Nanobody design against a PemK/MazF family toxin

The binder covers a patch of strands and adjoining loops, where hydrophobic side chains lie among lysines and arginines, on a gammaproteobacterial type II toxin-antitoxin system PemK/MazF family toxin. All structures and binding effects here are computed predictions, with no experimental measurement behind them.

Target: MPLLYQPKPGSIVICDFRGYVAPEMVKTRPVVVLAKSPTHPQLLTVVPISTTQPVPALACHIQLTTSPIPGKVVTCWAKCDMVATVALSRLDRVKVGHRQYDVPTLNPAELTAIKAAVAAALGVP

Starting nanobody: EVQLQASGGGLVQPGGSLRLSCAASGIDVDDGDNSWYRQAPGKQREVVATIYIFGFTDYQDSVEGRFTISRDMAKNTVYLQMNSLKPEDTAVYFCNAEPFFKDDPDYWGQGTQVTVSS

A model of the two together, with the target as the first chain:
Amino acid sequence: MPLLYQPKPGSIVICDFRGYVAPEMVKTRPVVVLAKSPTHPQLLTVVPISTTQPVPALACHIQLTTSPIPGKVVTCWAKCDMVATVALSRLDRVKVGHRQYDVPTLNPAELTAIKAAVAAALGVP
Amino acid sequence: EVQLQASGGGLVQPGGSLRLSCAASGIDVDDGDNSWYRQAPGKQREVVATIYIFGFTDYQDSVEGRFTISRDMAKNTVYLQMNSLKPEDTAVYFCNAEPFFKDDPDYWGQGTQVTVSS
Repeated sequence: MPLLYQPKPGSIVICDFRGYVAPEMVKTRPVVVLAKSPTHPQLLTVVPISTTQPVPALACHIQLTTSPIPGKVVTCWAKCDMVATVALSRLDRVKVGHRQYDVPTLNPAELTAIKAAVAAALGVP
Repeated sequence: EVQLQASGGGLVQPGGSLRLSCAASGIDVDDGDNSWYRQAPGKQREVVATIYIFGFTDYQDSVEGRFTISRDMAKNTVYLQMNSLKPEDTAVYFCNAEPFFKDDPDYWGQGTQVTVSS
């Protein structure tokens, strides 16, 4: 089911990137919500999560130190150089078990680290 | 045209090992969740193992510790490593892909027979 409302910053959701153009992200991927659009209720800024170690590894690829899925061991990276604005209609809940769906939330420290890595990737002092 | 090709079944003695493969085309194995199901004669099809998009896994209690599901993105293939096989593991095994695209149905491979007998 598509989400009806913008998830709060730090939310982990699934994003359908189909229709983008390679080498942009063109697959369905988990993302971290960084921000709601301040002016458009259907837009959000997100960062994709990779479950495969990025090659080459870049400073803007933040390995999460806490599993984004409670009670599960997950190794993953936020690809902060791939920050994107997406429509709410691209987003859906994460399947966290058999017939179980959720919108997990990152701890505030990791969200802050991801925002800092995005700023660095954009060349913000 | 999504296709899942399951292979690697066979006849094995108790305590033996097999590795099942599910090669996908028309869909990427990391675009959703993947599961292995099995169906023994006269039984309903049951989920054995699932690997979710985040890479964590769930197993049926009877196979936990003996079976391992995994994905290889480079080969676009899902595996089920089956160790310490028992006669009760005898079944036809089916791979399943559940894409996150809302309008897409689940996809199923053809079954591969696993027979465990002394």

Numbering is sequential along each chain, without an antibody scheme. Mutations are always in the binder, and each round is compared with the parent sequence, the best design so far.

Round 1. Tyr52→Thr with Phe101→Ser is far inferior by the score. In the parent, CDR2's Tyr52 rests on target Lys95 and Gly97 and hydrogen-bonds to the His98 backbone, while CDR3's Phe101 covers target Asp16, Arg18 and Thr28. With both rings gone there is no reliable pose, and either loss could be responsible.

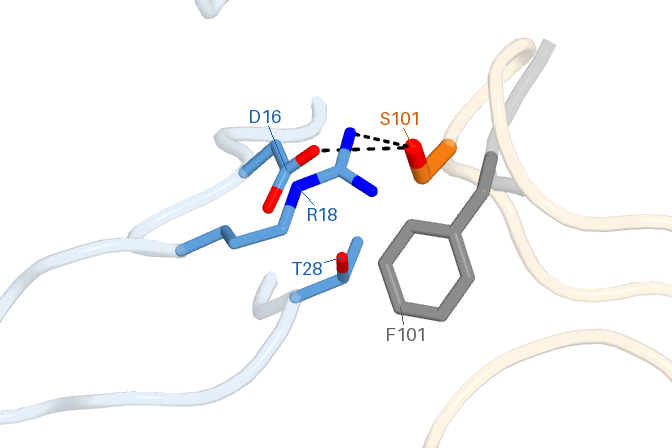
Phe101→Ser near target Asp16, Arg18 and Thr28, with the old side chain gray, the new one orange and target residues blue. Each close-up shows one of several predicted models, with close polar atoms joined by dashes; the text goes by what most predictions agree on, which may be fewer bonds.

Round 2. With Asp30→Glu and Ile53→Asn, the modelled interaction gets weaker. Position 30 in CDR1 keeps its salt bridge to target Arg29 but loses the Lys27 bridge and a backbone hydrogen bond. Ile53 lies against target Ile14, Thr28 and Pro30, a largely nonpolar surface that the polar Asn only grazes. Both changes plausibly cost something.

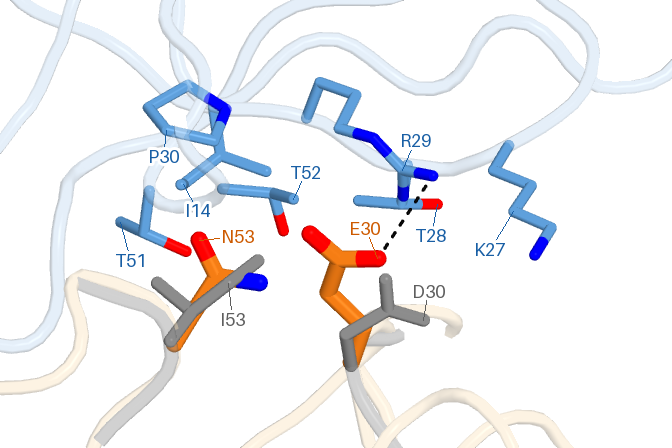
Asp30→Glu and Ile53→Asn near target Ile14, Lys27, Arg29 and Pro30.

Round 3. Phe54→His makes the modelled interaction much weaker. Phe54 sits among target Ile12, Pro30, Ile49, Pro68, Ile69, Val74 and Val94. The variant has no dependable pose, probably because this hydrophobic pocket offers little to a polar ring.

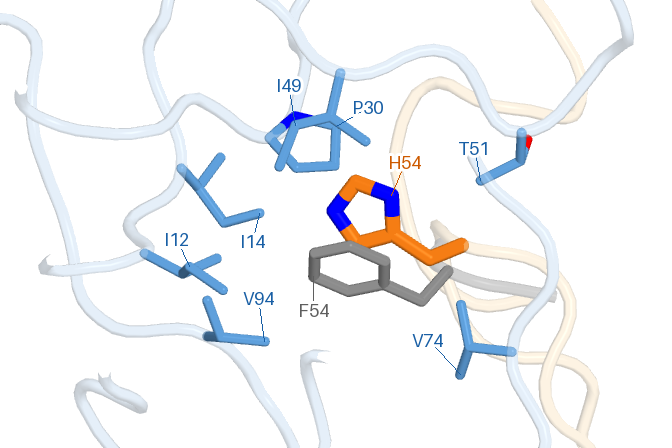
Phe54→His, overlaid on the earlier pose, among target Ile12, Pro30, Ile49 and Val74.

Round 4. Phe56→Ser is far inferior by the score. The CDR2 ring spans target Ile69, Lys72, Val74 and Val96, and the serine variant cannot be placed with confidence. Lost packing may contribute in this parent.

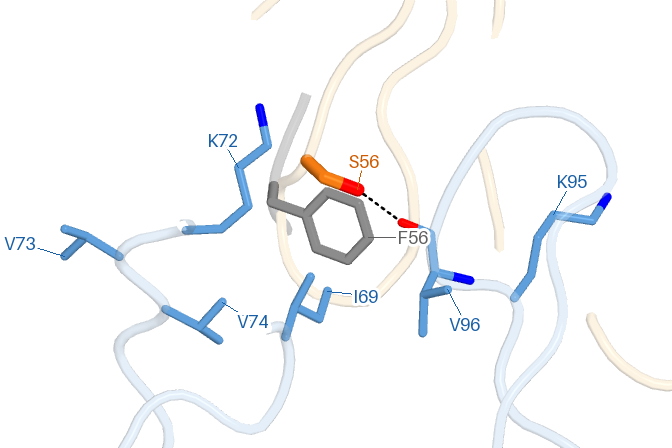
Phe56→Ser near target Ile69, Lys72, Val74 and Val96.

Round 5. Asp30→Gly plus Asp31→Pro greatly weakens the modelled interaction. The aspartates supply salt bridges to target Lys27 and Arg29 and a hydrogen bond to the Thr28 backbone. The variant's pose is uncertain, perhaps through lost charge or a reshaped CDR1.

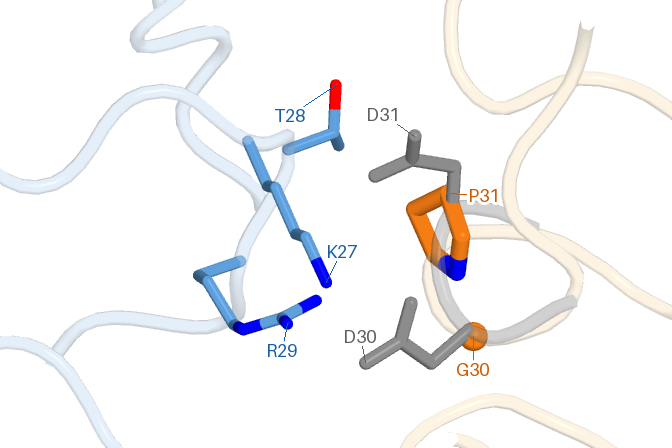
Asp30→Gly and Asp31→Pro, overlaid on the earlier pose, beside target Lys27, Thr28 and Arg29.

Round 6. With Asp33→Tyr and Asp103→Arg, the modelled interaction gets stronger. Asp33 in CDR1 only brushes target Lys95, whereas Tyr lies against it and hydrogen-bonds to its backbone. Position 103 goes from no steady contact to grazing target Ser89, and binder Asp31 gains a salt bridge to target Arg29. The contacts point toward Tyr33, but neither mutation is isolated. Both are carried forward.

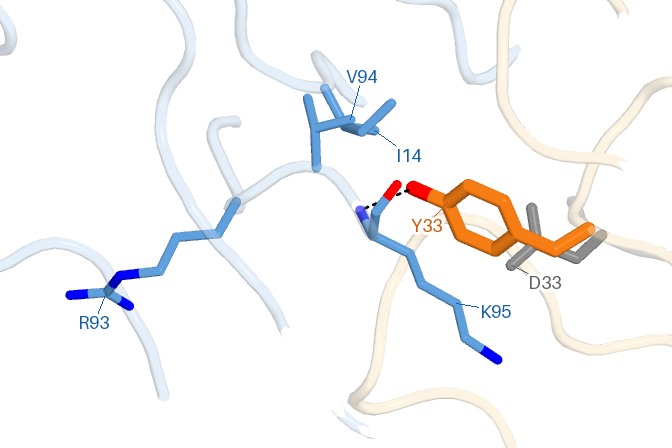
Asp33→Tyr near target Arg93, Val94 and Lys95.

Round 7. Phe56→Asp with Thr57→Trp is about level by the score, so the parent stays. Position 56 shrinks from broad contact across target Ser67 to Val74 to touching only Lys72, while position 57 keeps its backbone hydrogen bond to that lysine. The contacts do not explain why this is tolerated when serine was not, though both the parent and the neighbouring residue differ.

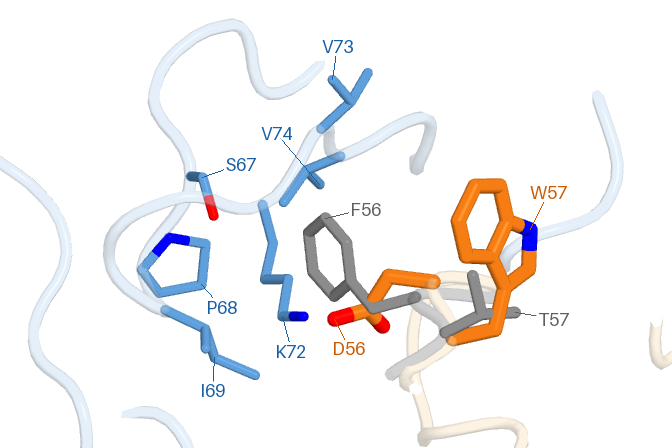
Phe56→Asp and Thr57→Trp near target Ile69, Lys72 and Val74.

Round 8. Phe101→Leu is superior by the score and enters the parent sequence. In the outgoing parent, Phe touches target Asp16, Arg90, Leu91 and Asp92; Leu settles on Asp16 and Thr28. Binder Ile53 and Phe54 regain target Pro30 and Ile12, respectively, while some other CDR2 contacts go. The smaller hydrophobic side chain may let the loops seat better.

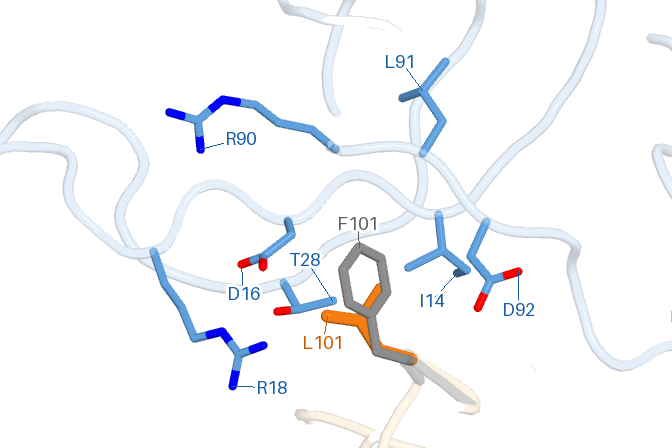
Phe101→Leu near target Asp16, Thr28, Arg90 and Asp92.

Round 9. The modelled interaction gets weaker with Tyr33→Ala and Leu101→Asn. Ala still touches target Lys95 but lacks the hydrogen bond to its backbone. Asn trades packing on target Asp16 and Thr28 for a hydrogen bond to Asp16, which apparently does not cover the combined losses.

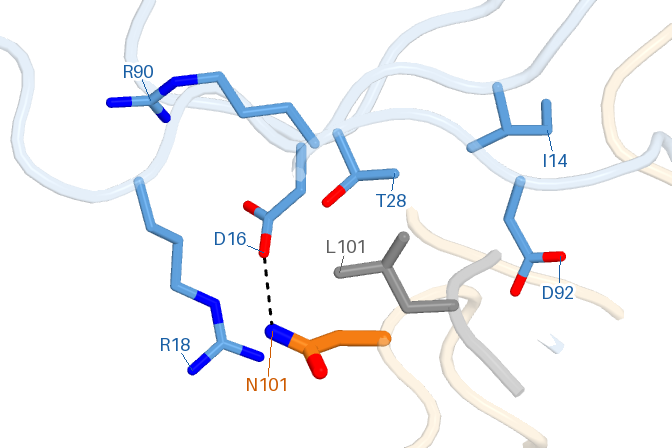
Leu101→Asn near target Asp16 and Thr28.

Round 10. Glu98→Trp is far inferior by the score. This CDR3 glutamate forms a salt bridge with target Lys95 and a hydrogen bond with target Tyr101. Trp keeps only the packing against Lys95, suggesting that bulk cannot replace the carboxylate.

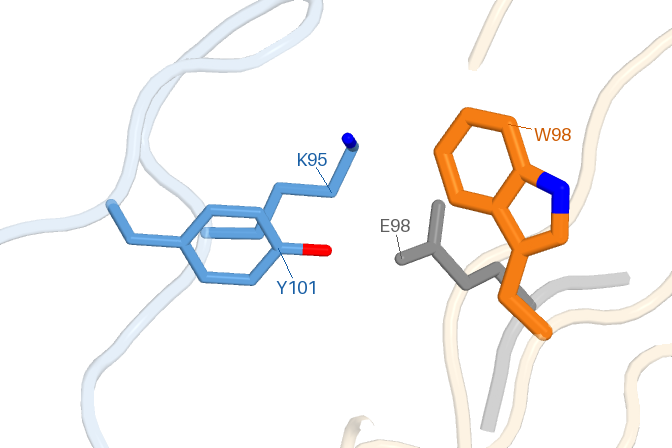
Glu98→Trp beside target Lys95 and Tyr101.

Round 11. Tyr52→Gln weakens the modelled interaction. Tyr lies along target Lys95, Val96 and Gly97 and bonds to the His98 backbone; Gln touches only Gly97. The flexible amide seems to match neither the ring's flat surface nor its hydroxyl's reach.

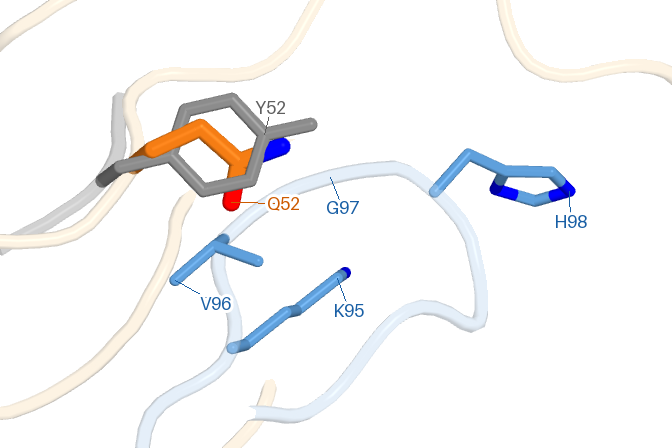
Tyr52→Gln along target Lys95 to His98.

Round 12. Tyr33→Phe with Phe54→Tyr leaves the modelled interaction much weaker. Phe33 touches target Lys95 to Gly97 but cannot make the hydroxyl's hydrogen bond. Tyr54 loses target Ile12, Ile49 and Cys76 while picking up Thr51 and Ile69, as though displaced in the pocket. Removing one hydroxyl and adding the other could each hurt.

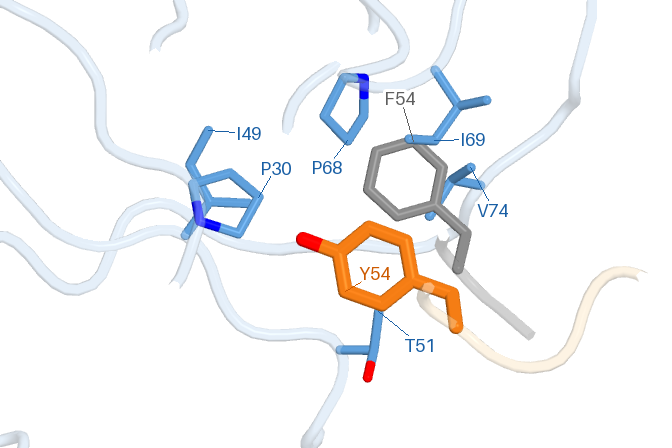
Phe54→Tyr, with the old binder overlaid on the new pose, near target Pro30, Ile49, Thr51 and Val74.

Round 13. By the score, Tyr33→Gly with Phe56→Ile is far inferior. Gly33 has no steady target contact, whereas Ile56 keeps target Ile69 and Lys72 and adds Val74. Losing the tyrosine's hold on target Lys95 is the likelier cause, though it is not tested alone.

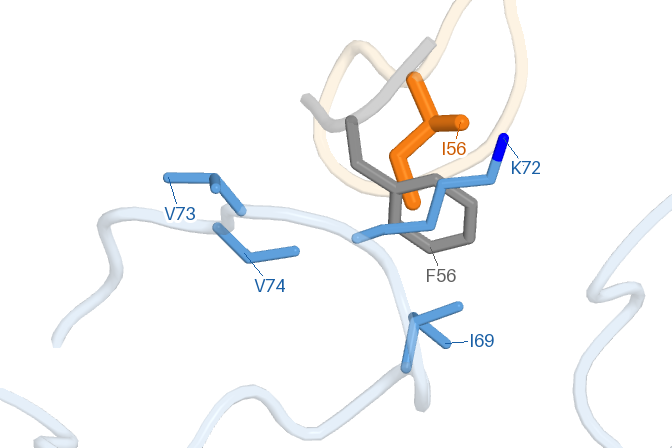
Phe56→Ile near target Ile69, Lys72 and Val74.

Round 14. Asp58→Thr with Phe100→Leu is superior by the score, and both join the parent sequence. Position 58 in CDR2 gives up its salt bridge to target Lys72, and Leu100 keeps target Ile14 and Thr28 but leaves Pro30. Binder Phe54 gains target Ile69 while losing Pro68, and Phe56 gains Val96. These contacts do not clearly explain the improvement or assign it to either mutation.

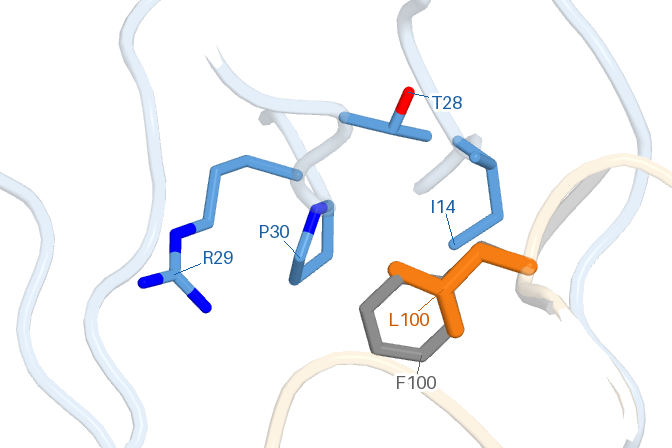
Phe100→Leu near target Ile14, Thr28 and Pro30.

Round 15. Phe56→Tyr with Lys102→Arg leaves the modelled interaction essentially unchanged, and neither is kept. Tyr56 preserves the packing and adds a hydrogen bond to the target Val96 backbone. Arg102 retains CDR3's backbone bond to target Asp92 but approaches the like-charged Arg93. The effects may cancel, or both may be small.

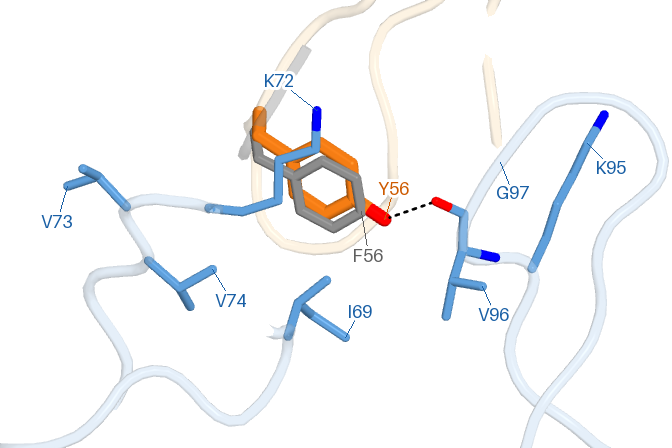
Phe56→Tyr near target Ile69, Lys72 and Val96.

Round 16. Thr58→Glu with Lys102→Arg roughly ties by the score, so the parent stands. Thr58 scarcely reaches target Lys72, while Glu bonds to the target His98 backbone. Arg102 adds target Met1 to its contacts with Asp92 and Tyr101. These additions bring no evident net benefit.

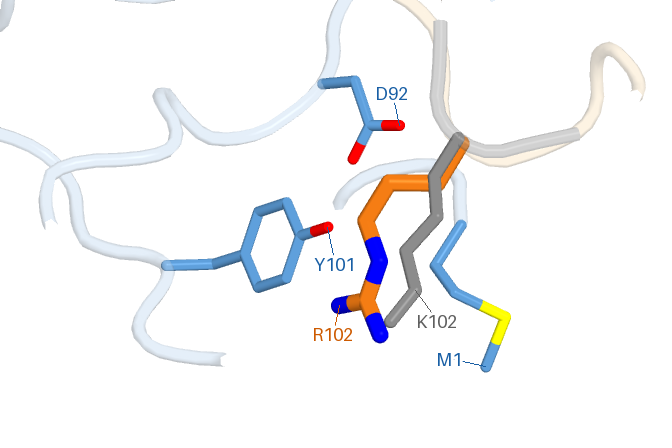
Lys102→Arg near target Met1, Asp92 and Tyr101.

Round 17. With Tyr52→Phe and Phe56→Tyr, the modelled interaction gets weaker. Phe52 still covers target Lys95 to Gly97 but loses the His98 backbone bond, while Tyr56 again bonds to the target Val96 backbone. Because Tyr56 was tolerated in round 15, the missing hydroxyl at 52 is the likelier cause.

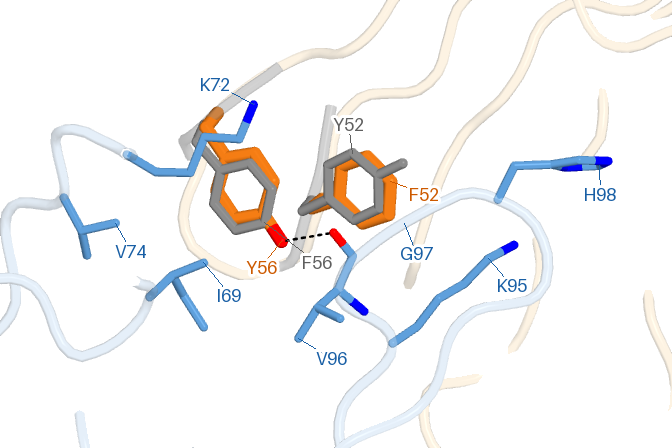
Tyr52→Phe and Phe56→Tyr near target Lys72, Val96, Gly97 and His98.

The best design comes from round 14 and is far superior to the start by the score, with a confidently predicted interface. It carries Asp33→Tyr, Asp58→Thr, Phe100→Leu, Phe101→Leu and Asp103→Arg.

Final nanobody: EVQLQASGGGLVQPGGSLRLSCAASGIDVDDGYNSWYRQAPGKQREVVATIYIFGFTTYQDSVEGRFTISRDMAKNTVYLQMNSLKPEDTAVYFCNAEPLLKRDPDYWGQGTQVTVSS

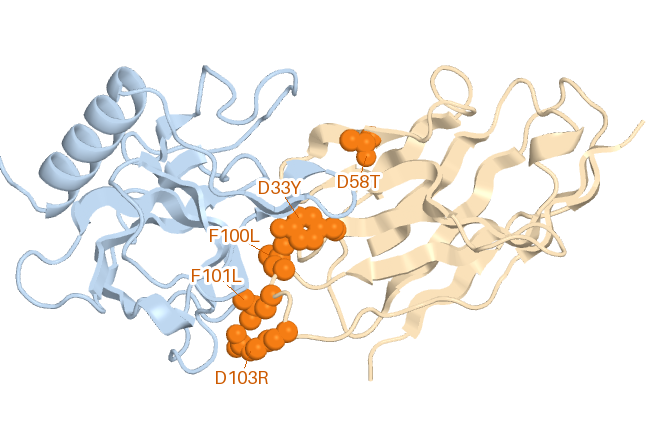
The whole final complex, with the target pale blue, the binder pale orange and side chains that differ from the start as orange spheres.

The predictions favor binder Phe54 in the hydrophobic pocket around target Ile12, Pro30, Ile49 and Val74, with nonpolar Ile53 beside it. Along target Lys95 to His98, they favor tyrosines at binder positions 33 and 52, offering both rings and hydrogen bonds to the backbone, and Glu98 to pair with target Lys95. Leucines at binder positions 100 and 101 suit the surface around target Ile14, Asp16 and Thr28. In the final model, CDR1 aspartates meet target Lys27 and Arg29, while binder Arg103 and Asp104 pair with target Asp16 and Arg18, respectively.

The predictions argue against polar groups at binder position 54, replacing either of those tyrosines, trading the charge at 98 for bulk, or stripping CDR1 of both Asp30 and Asp31. Binder positions 58 and 102 appear more permissive. Position 56 depends on context: Phe is retained, Tyr and Asp are each tolerated in one pairing, and Ser fares badly in the starting design.